# Redesigning a minibinder for a TfoX N-terminal domain protein

The target is a TfoX N-terminal domain-containing protein from Hyphomicrobiales.

Target sequence: MLSQGELDDLFCAFGPVRTRPMFGGGGLYADGLMFAIDVDDCIFLKADSSLAEELERRGCRRFAYLARGREVKLNFWSVPEDALDAPEEMARLAHAALAYARSVAEQKARSGKARSSRPHKPPR

Starting binder sequence: MSYYERLARERIRRLGLAKRRRLREKVLRQIRRQEEILEDFSREEVVGVILMVIDMQEEAEAQ

Co-folded model of the target and the binder:
Amino acid sequence: MLSQGELDDLFCAFGPVRTRPMFGGGGLYADGLMFAIDVDDCIFLKADSSLAEELERRGCRRFAYLARGREVKLNFWSVPEDALDAPEEMARLAHAALAYARSVAEQKARSGKARSSRPHKPPR
Amino acid sequence: MSYYERLARERIRRLGLAKRRRLREKVLRQIRRQEEILEDFSREEVVGVILMVIDMQEEAEAQ
Repeated sequence: MLSQGELDDLFCAFGPVRTRPMFGGGGLYADGLMFAIDVDDCIFLKADSSLAEELERRGCRRFAYLARGREVKLNFWSVPEDALDAPEEMARLAHAALAYARSVAEQKARSGKARSSRPHKPPR
Repeated sequence: MSYYERLARERIRRLGLAKRRRLREKVLRQIRRQEEILEDFSREEVVGVILMVIDMQEEAEAQ
């Protein structure tokens, strides 16, 4: 897992980033939303289809883990290497990931937890 | 029992690991400790994350 100092350097143009331990790595948070994960010191950004297509065109990879011969894929894509030393480019990508994380959280709140009058009912 | 715990128990059973009591207990403890972060994954992703937790815990016990 990257140190807080390393994260502060990488995201200096984006803003403050907090971490929460995750099995196998850490979740990266901004504005209380998980916009990225850190696994084996590699940052993967939460990506909608648009960001994923951009990152794929730039040679980035989707997170994949081999569990008992089965490939587990998450909707997170690696940062391009040229963003690692380009703070404004990192900020642009991180803001796109955060915007997507916010939209997902808003959608979940509308279909699940925001419907407190139905606390036991799963999303419709 | 939480939704995530129920999912983890189901995946453990489907993987044929139900008789490995200590592995199951450690996996479920990890799932309970991380329920808040699991809320930050999509439903499709949560199953995958649970599989990762099971696999990583299984590897740790094989050491």

All structures here, and all verdicts on whether a change helps, harms or preserves binding, are computed rather than measured.

## Round 1

Problem: Had the starting binder, our first reference, carried Glu36Tyr/Glu45Phe, would it be predicted to hold the target more firmly?

Solution: No, far less firmly, by prediction. In the reference, binder Glu36 forms a salt bridge with target Arg20, while binder Glu45 rests against target Leu74 and hydrogen-bonds to the backbone of target Asn75. With aromatic rings replacing both acids, the binder has no reliable placement. Losing those polar links is a plausible cause, though neither change is tested alone.

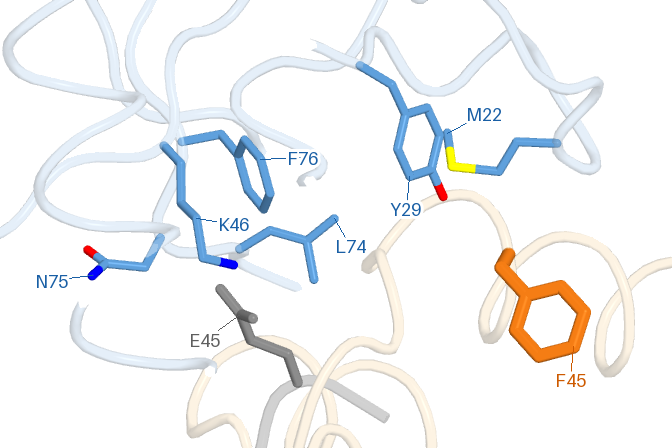
Glu45Phe overlaid on the reference pose, with the old side chain gray, the new one orange, and target residues including Leu74 and Asn75 blue. These views use one predicted model apiece and draw its polar contacts as dashes; a bond that most other predictions lack is treated as absent in the text.

## Round 2

Problem: Estimate whether Gln34Phe/Val49Met/Leu51Ile/Met52Leu improves, impairs or maintains binding.

Solution: It likely impairs binding, by a large computed margin. Binder Phe34 reaches target Pro21 but cannot make glutamine's hydrogen bond to the backbone of target Phe23. In the binder's third helix, Met49 gains packing and Ile51 remains peripheral. Binder Met52 lies against target Phe63, Tyr65 and Val72, whereas leucine keeps only Tyr65, and binder Met56 also loses packing. These losses may together outweigh the gains.

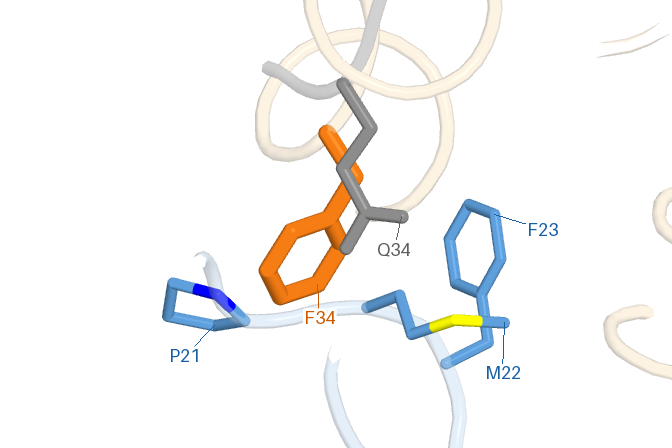
Gln34Phe beside target Pro21, Met22 and Phe23.

## Round 3

Problem: In which direction does Leu17Glu/Met52Trp push predicted binding?

Solution: Downward. Binder Glu17, in a loop, gains a salt bridge with target Arg68, and binder Trp52 extends to target Met22, Gly24 and Val39. However, binder Asp55 loses its hydrogen bond to the backbone of target Arg68, and binder Met56 comes away from target Tyr65. The bulky indole may win its contacts at its neighbours' expense.

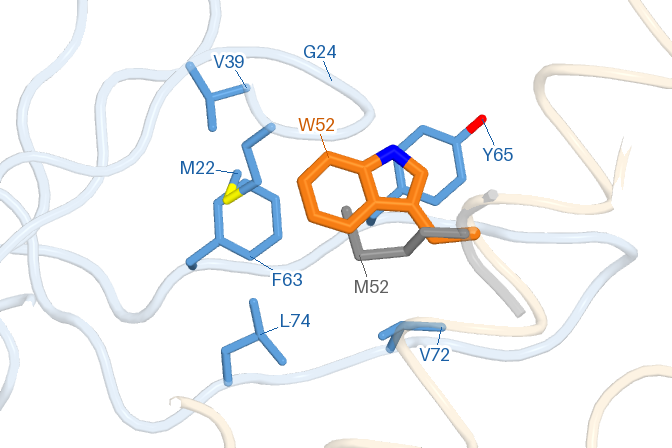
Met52Trp among target Met22, Gly24, Val39, Phe63 and Tyr65.

## Round 4

Problem: Good or bad for modelled binding: Glu45Leu/Gln57Met?

Solution: Very bad, with no convincing bound arrangement. Both positions lie in the binder's third helix, but Gln57 has no consistent partner on the target, so suspicion falls on position 45. Leucine could in principle sit against target Leu74, yet its side chain cannot hydrogen-bond to the backbone of target Asn75.

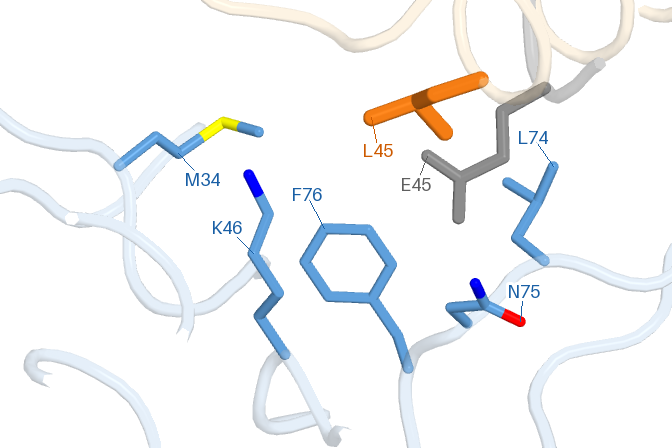
Glu45Leu near target Lys46, Leu74, Asn75 and Phe76.

## Round 5

Problem: Should Met56Asn go forward into affinity maturation?

Solution: No; it is predicted to undermine binding. Binder Met56, late in the third helix, covers target Phe23, Gly24 and Tyr65, which the shorter, polar asparagine only grazes. The hydrogen bond from binder Asp55 to target Arg68 also goes. This single change suggests that the aromatic patch favors a long, nonpolar partner.

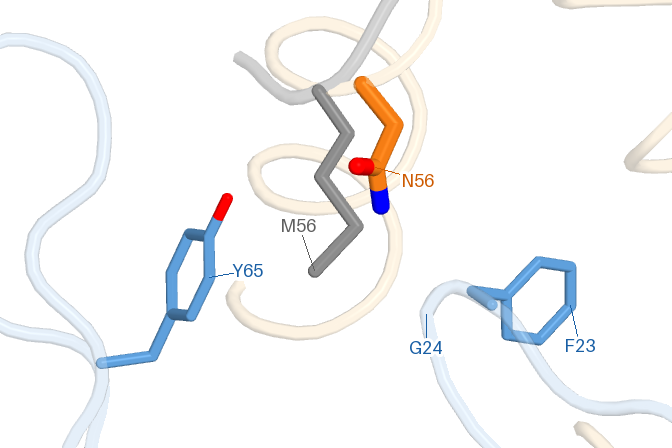
Met56Asn facing target Phe23, Gly24 and Tyr65.

## Round 6

Problem: With Ile37Asp/Glu39Lys/Glu45Ala/Glu58Lys, would the binder be expected to grip more firmly?

Solution: No, the expected grip is far weaker, and the binder's position becomes uncertain. Binder Ile37 lies on target Met22 and Met34, an unwelcoming surface for aspartate's charge. Alanine removes the hydrogen-bonding group at binder position 45, and Glu58Lys replaces the salt-bridge partner of target Arg68 with a like charge. Any of these could contribute. Binder Glu39 bonds to target Lys108 through its backbone, so its replacement is harder to interpret.

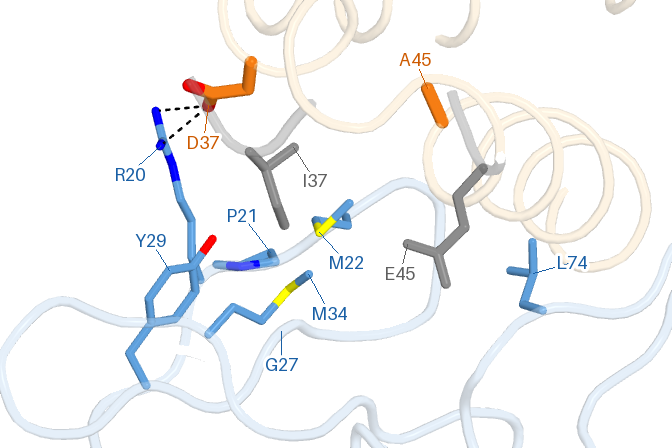
Ile37Asp and Glu45Ala with target Met22, Tyr29, Met34 and Leu74.

## Round 7

Problem: Estimate whether binding improves, suffers or holds steady with Ala18Ser/Phe41Met.

Solution: It is predicted to suffer greatly. Binder position 18 makes no lasting contact either way. Binder Phe41, in the loop between the second and third helices, nestles against target Met22, Met34 and Phe76. Methionine retains only Met34, although its backbone bonds to target Lys108. The missing ring is the likelier cause.

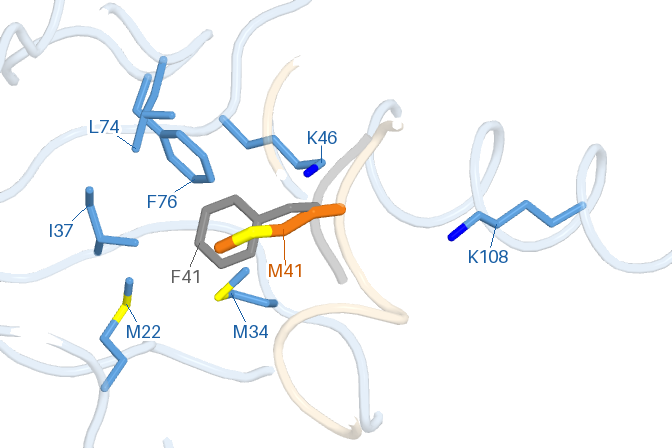
Phe41Met among target Met22, Met34, Phe76 and Lys108.

## Round 8

Problem: Which way does Glu45Phe/Met56Trp move computed binding?

Solution: Sharply downward, leaving no dependable model of the complex. Binder position 45 again gives up the group that bonds to target Asn75. Tryptophan at binder position 56 is hydrophobic, but may be too rigid to follow target Phe23, Gly24 and Tyr65 as methionine does. Its own effect cannot be separated here.

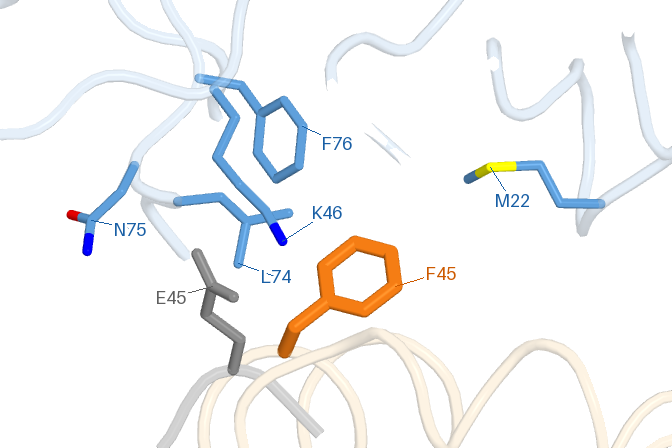
Glu45Phe beside target Lys46, Leu74, Asn75 and Phe76.

## Round 9

Problem: Is Leu15Ala/Glu45Phe good or bad for predicted binding?

Solution: Bad, by a wide margin, and the binder cannot be placed with confidence. Alanine shortens binder Leu15, which leans on target Arg68 from the first helix. More telling, every variant so far with a nonpolar residue at binder position 45 lacks a clear pose. That implicates the lost acid, although other changes always accompany it.

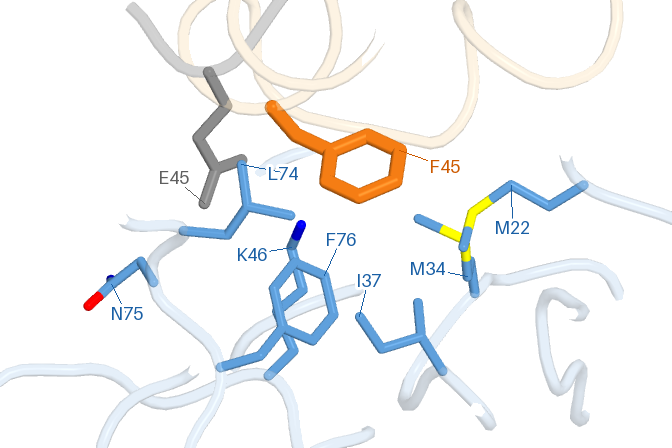
Glu45Phe superimposed on the reference pose, near target Lys46, Leu74 and Asn75.

## Round 10

Problem: Does Phe41Met alone belong in affinity maturation?

Solution: No; it severely undermines modelled binding. As in round 7, methionine keeps target Met34 but loses target Met22 and Phe76. Here the hydrogen bonds from binder Asp40 to target Lys46 and from binder Glu45 to target Asn75 also vanish. Phe41Met is thus sufficient for the damage, suggesting that this site needs the ring's broad shape as well as its hydrophobicity.

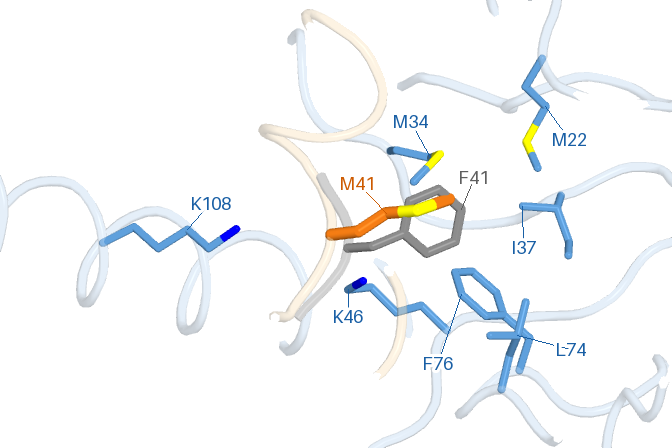
Phe41Met with target Met22, Met34, Lys46 and Phe76.

## Round 11

Problem: Had the binder carried Glu45Asp, would its predicted hold be firmer?

Solution: Yes, firmer, and this variant becomes the reference. Binder Asp45 preserves the contact with target Leu74 and the bond to the backbone of target Asn75. It also packs against Asn75, to which binder Glu44 now adds a hydrogen bond. Aspartate offers the same charge on a side chain one carbon shorter, which may seat the start of the third helix more snugly, despite some lost packing at binder Leu15 and Ile37.

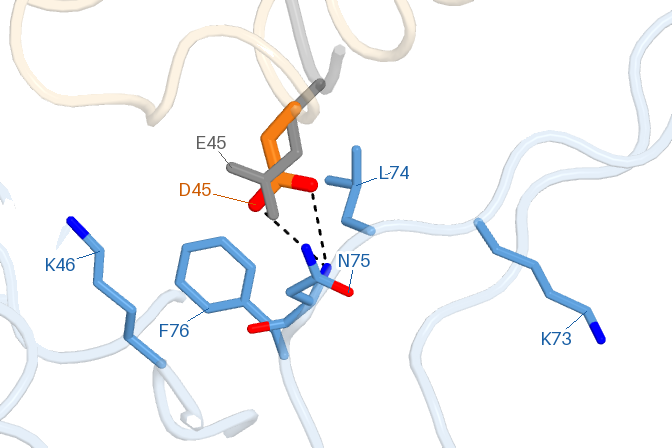
Glu45Asp alongside target Lys46, Leu74 and Asn75.

## Round 12

Problem: Estimate whether Gln34Asp/Asp40Gln improves, impairs or maintains binding.

Solution: It likely improves binding, according to the prediction, and both changes join Asp45 in the reference. At the end of the binder's second helix, Gln40 trades a hydrogen bond to target Tyr29 for one to the backbone of target Met34, still packing against both. Glutamine is longer than aspartate and can donate hydrogen bonds, which may suit this strand. Binder Asp34 stays on target Phe23, now joined by binder Ile37, and binder Arg43 bonds to target Ser111. Neither change can claim the gain alone.

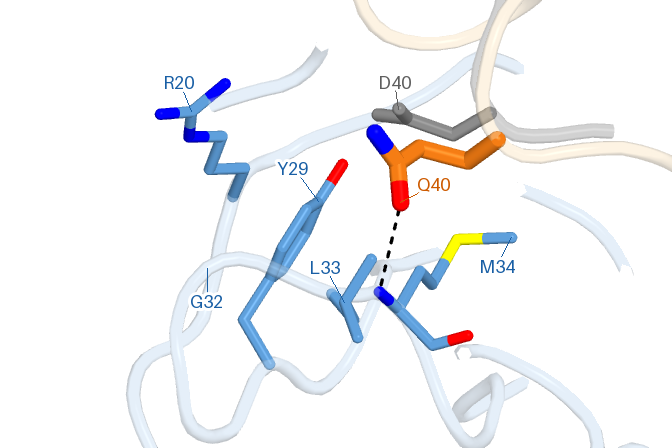
Asp40Gln next to target Tyr29, Gly32, Leu33 and Met34.

## Round 13

Problem: In which direction does Leu15Ile push expected binding?

Solution: Nowhere; it stays about level, and the reference keeps Leu15. Isoleucine only brushes target Arg68, where leucine makes fuller contact, while binder Phe41 picks up packing with target Met22. The exact shape of this first-helix side chain seems to matter little.

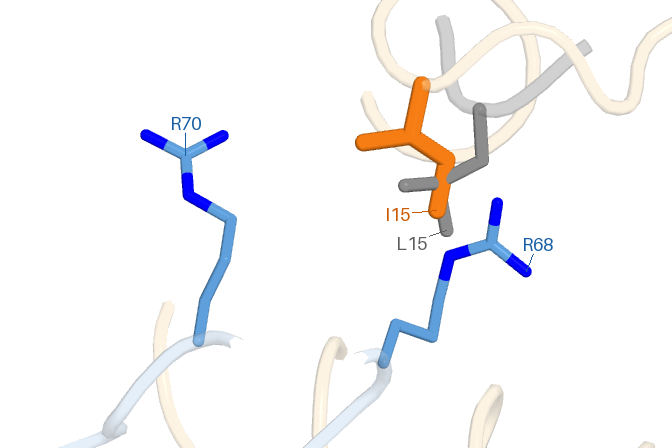
Leu15Ile near target Arg68 and Arg70.

## Round 14

Problem: Good or bad for computed binding: Val47Pro/Leu51Val/Val53Ile/Asp55Leu?

Solution: Good, and all four third-helix changes enter the reference. Binder Leu55 gives up hydrogen bonds to target Tyr65 and Arg68, lying instead against Tyr65 and Arg70. Binder Val51 and Ile53 maintain contact with target Val72 and Phe23, respectively, while binder Pro47 has no regular partner. Binder Phe41 gains packing with target Met22 and Phe23. A better nonpolar fit may repay the lost bonds, but the credit belongs to the set.

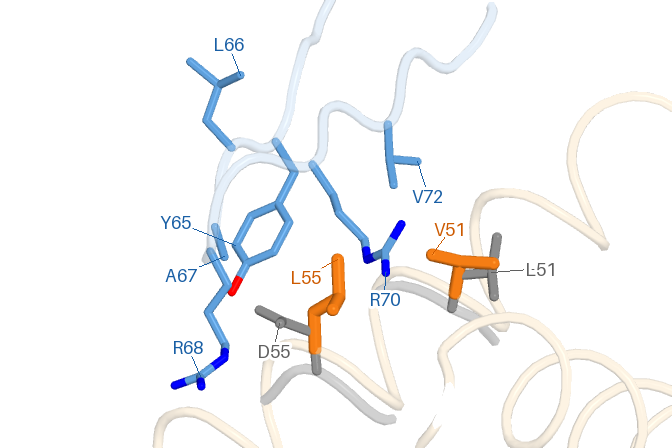
Asp55Leu and Leu51Val with target Tyr65, Arg68, Arg70 and Val72.

## Round 15

Problem: Should affinity maturation take up Gln30Met/Phe41Trp/Ser42Arg/Gly48Tyr?

Solution: No; predicted binding falls steeply, and no trustworthy pose emerges. Binder Phe41 already fits among target Met22, Phe23, Met34 and Phe76, so tryptophan may be too large. Binder Ser42, against target Val104, and binder Gly48, near target Val72 and Leu74, also grow considerably. Binder Gln30 is only marginally involved. Crowding is a reasonable guess, without new contacts to confirm it.

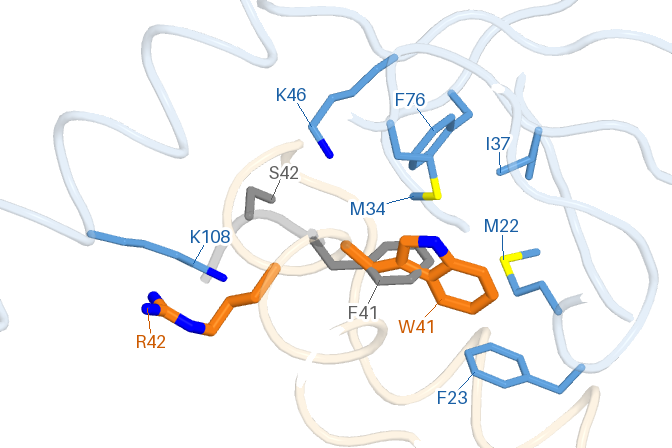
Phe41Trp and Ser42Arg overlaid on the reference pose, with target Met22, Phe23, Met34, Phe76 and Lys108.

## Round 16

Problem: Would Gln40Ser/Asp45Glu/Gly48Glu/Met56Ala give the binder a firmer modelled hold?

Solution: No, a much looser one is predicted. Binder Ser40 loses target Tyr29 and the bond to the backbone of target Met34. Binder Glu45 still bonds to target Asn75, but leaves target Leu74, and binder Glu44 loses its own bond to Asn75. Binder Ala56 scarcely reaches target Tyr65, and binder Glu48 adds no firm contact. Rounds 5 and 11 suggest that shortening position 56 and lengthening position 45 both contribute.

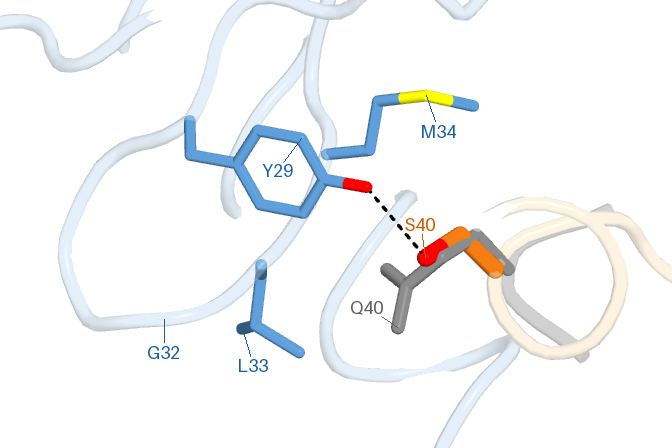
Gln40Ser beside target Tyr29, Gly32, Leu33 and Met34.

## Round 17

Problem: Estimate whether Ile37Tyr/Gln40Tyr/Phe41Tyr/Glu59Trp strengthens, weakens or preserves binding.

Solution: It is expected to weaken binding greatly, and the bound geometry is unresolved. Three tyrosines replace binder residues that together cover target Met22, Phe23, Tyr29, Met34 and Phe76. They may overfill that surface or bury an unpaired hydroxyl, and the amide of binder Gln40 is gone. Binder Glu59 only skirts target Ala67 and Arg68, so its contacts say little about the result.

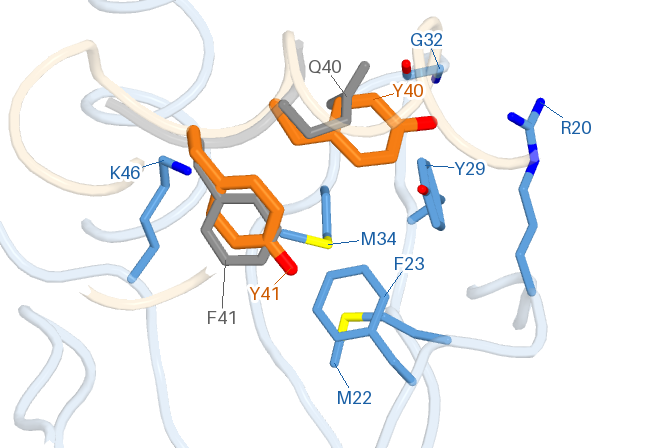
Phe41Tyr and Gln40Tyr superimposed on the reference pose, among target Met22, Phe23, Tyr29 and Met34.

## What the target wants from a binder

The best design is the reference from round 14, predicted to bind far better than the start, with a confidently modelled interface. It carries Gln34Asp/Asp40Gln/Glu45Asp/Val47Pro/Leu51Val/Val53Ile/Asp55Leu.

Final binder sequence: MSYYERLARERIRRLGLAKRRRLREKVLRQIRRDEEILEQFSREDVPGVIVMIILMQEEAEAQ

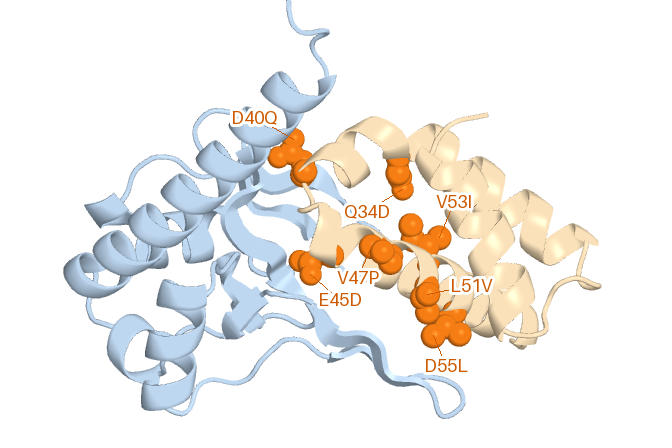
The final complex, with the target pale blue, the binder pale orange, and side chains that differ from the start as orange spheres.

The predictions favor a nonpolar core built around binder Phe41, which meets target Met22, Phe23, Met34 and Phe76, with binder Ile37 alongside. They favor long, flexible methionines at binder positions 52 and 56, against target Phe23 and Tyr65. Binder Val51, Ile53 and Leu55 extend this surface, though they are supported only as a group with Pro47.

Around that core, the predictions favor polar side chains that reach the target's backbone: aspartate at binder position 45 for target Asn75 and, on evidence shared with Gln34Asp, glutamine at position 40 for target Met34. Binder Glu58 retains a salt bridge with target Arg68.

The clearest things to avoid are methionine at binder position 41 and asparagine at 56, each predicted to be harmful alone. Combined changes also argue against nonpolar residues at 45, a charge at 37, and added aromatic bulk at 37, 40, 41 or 52.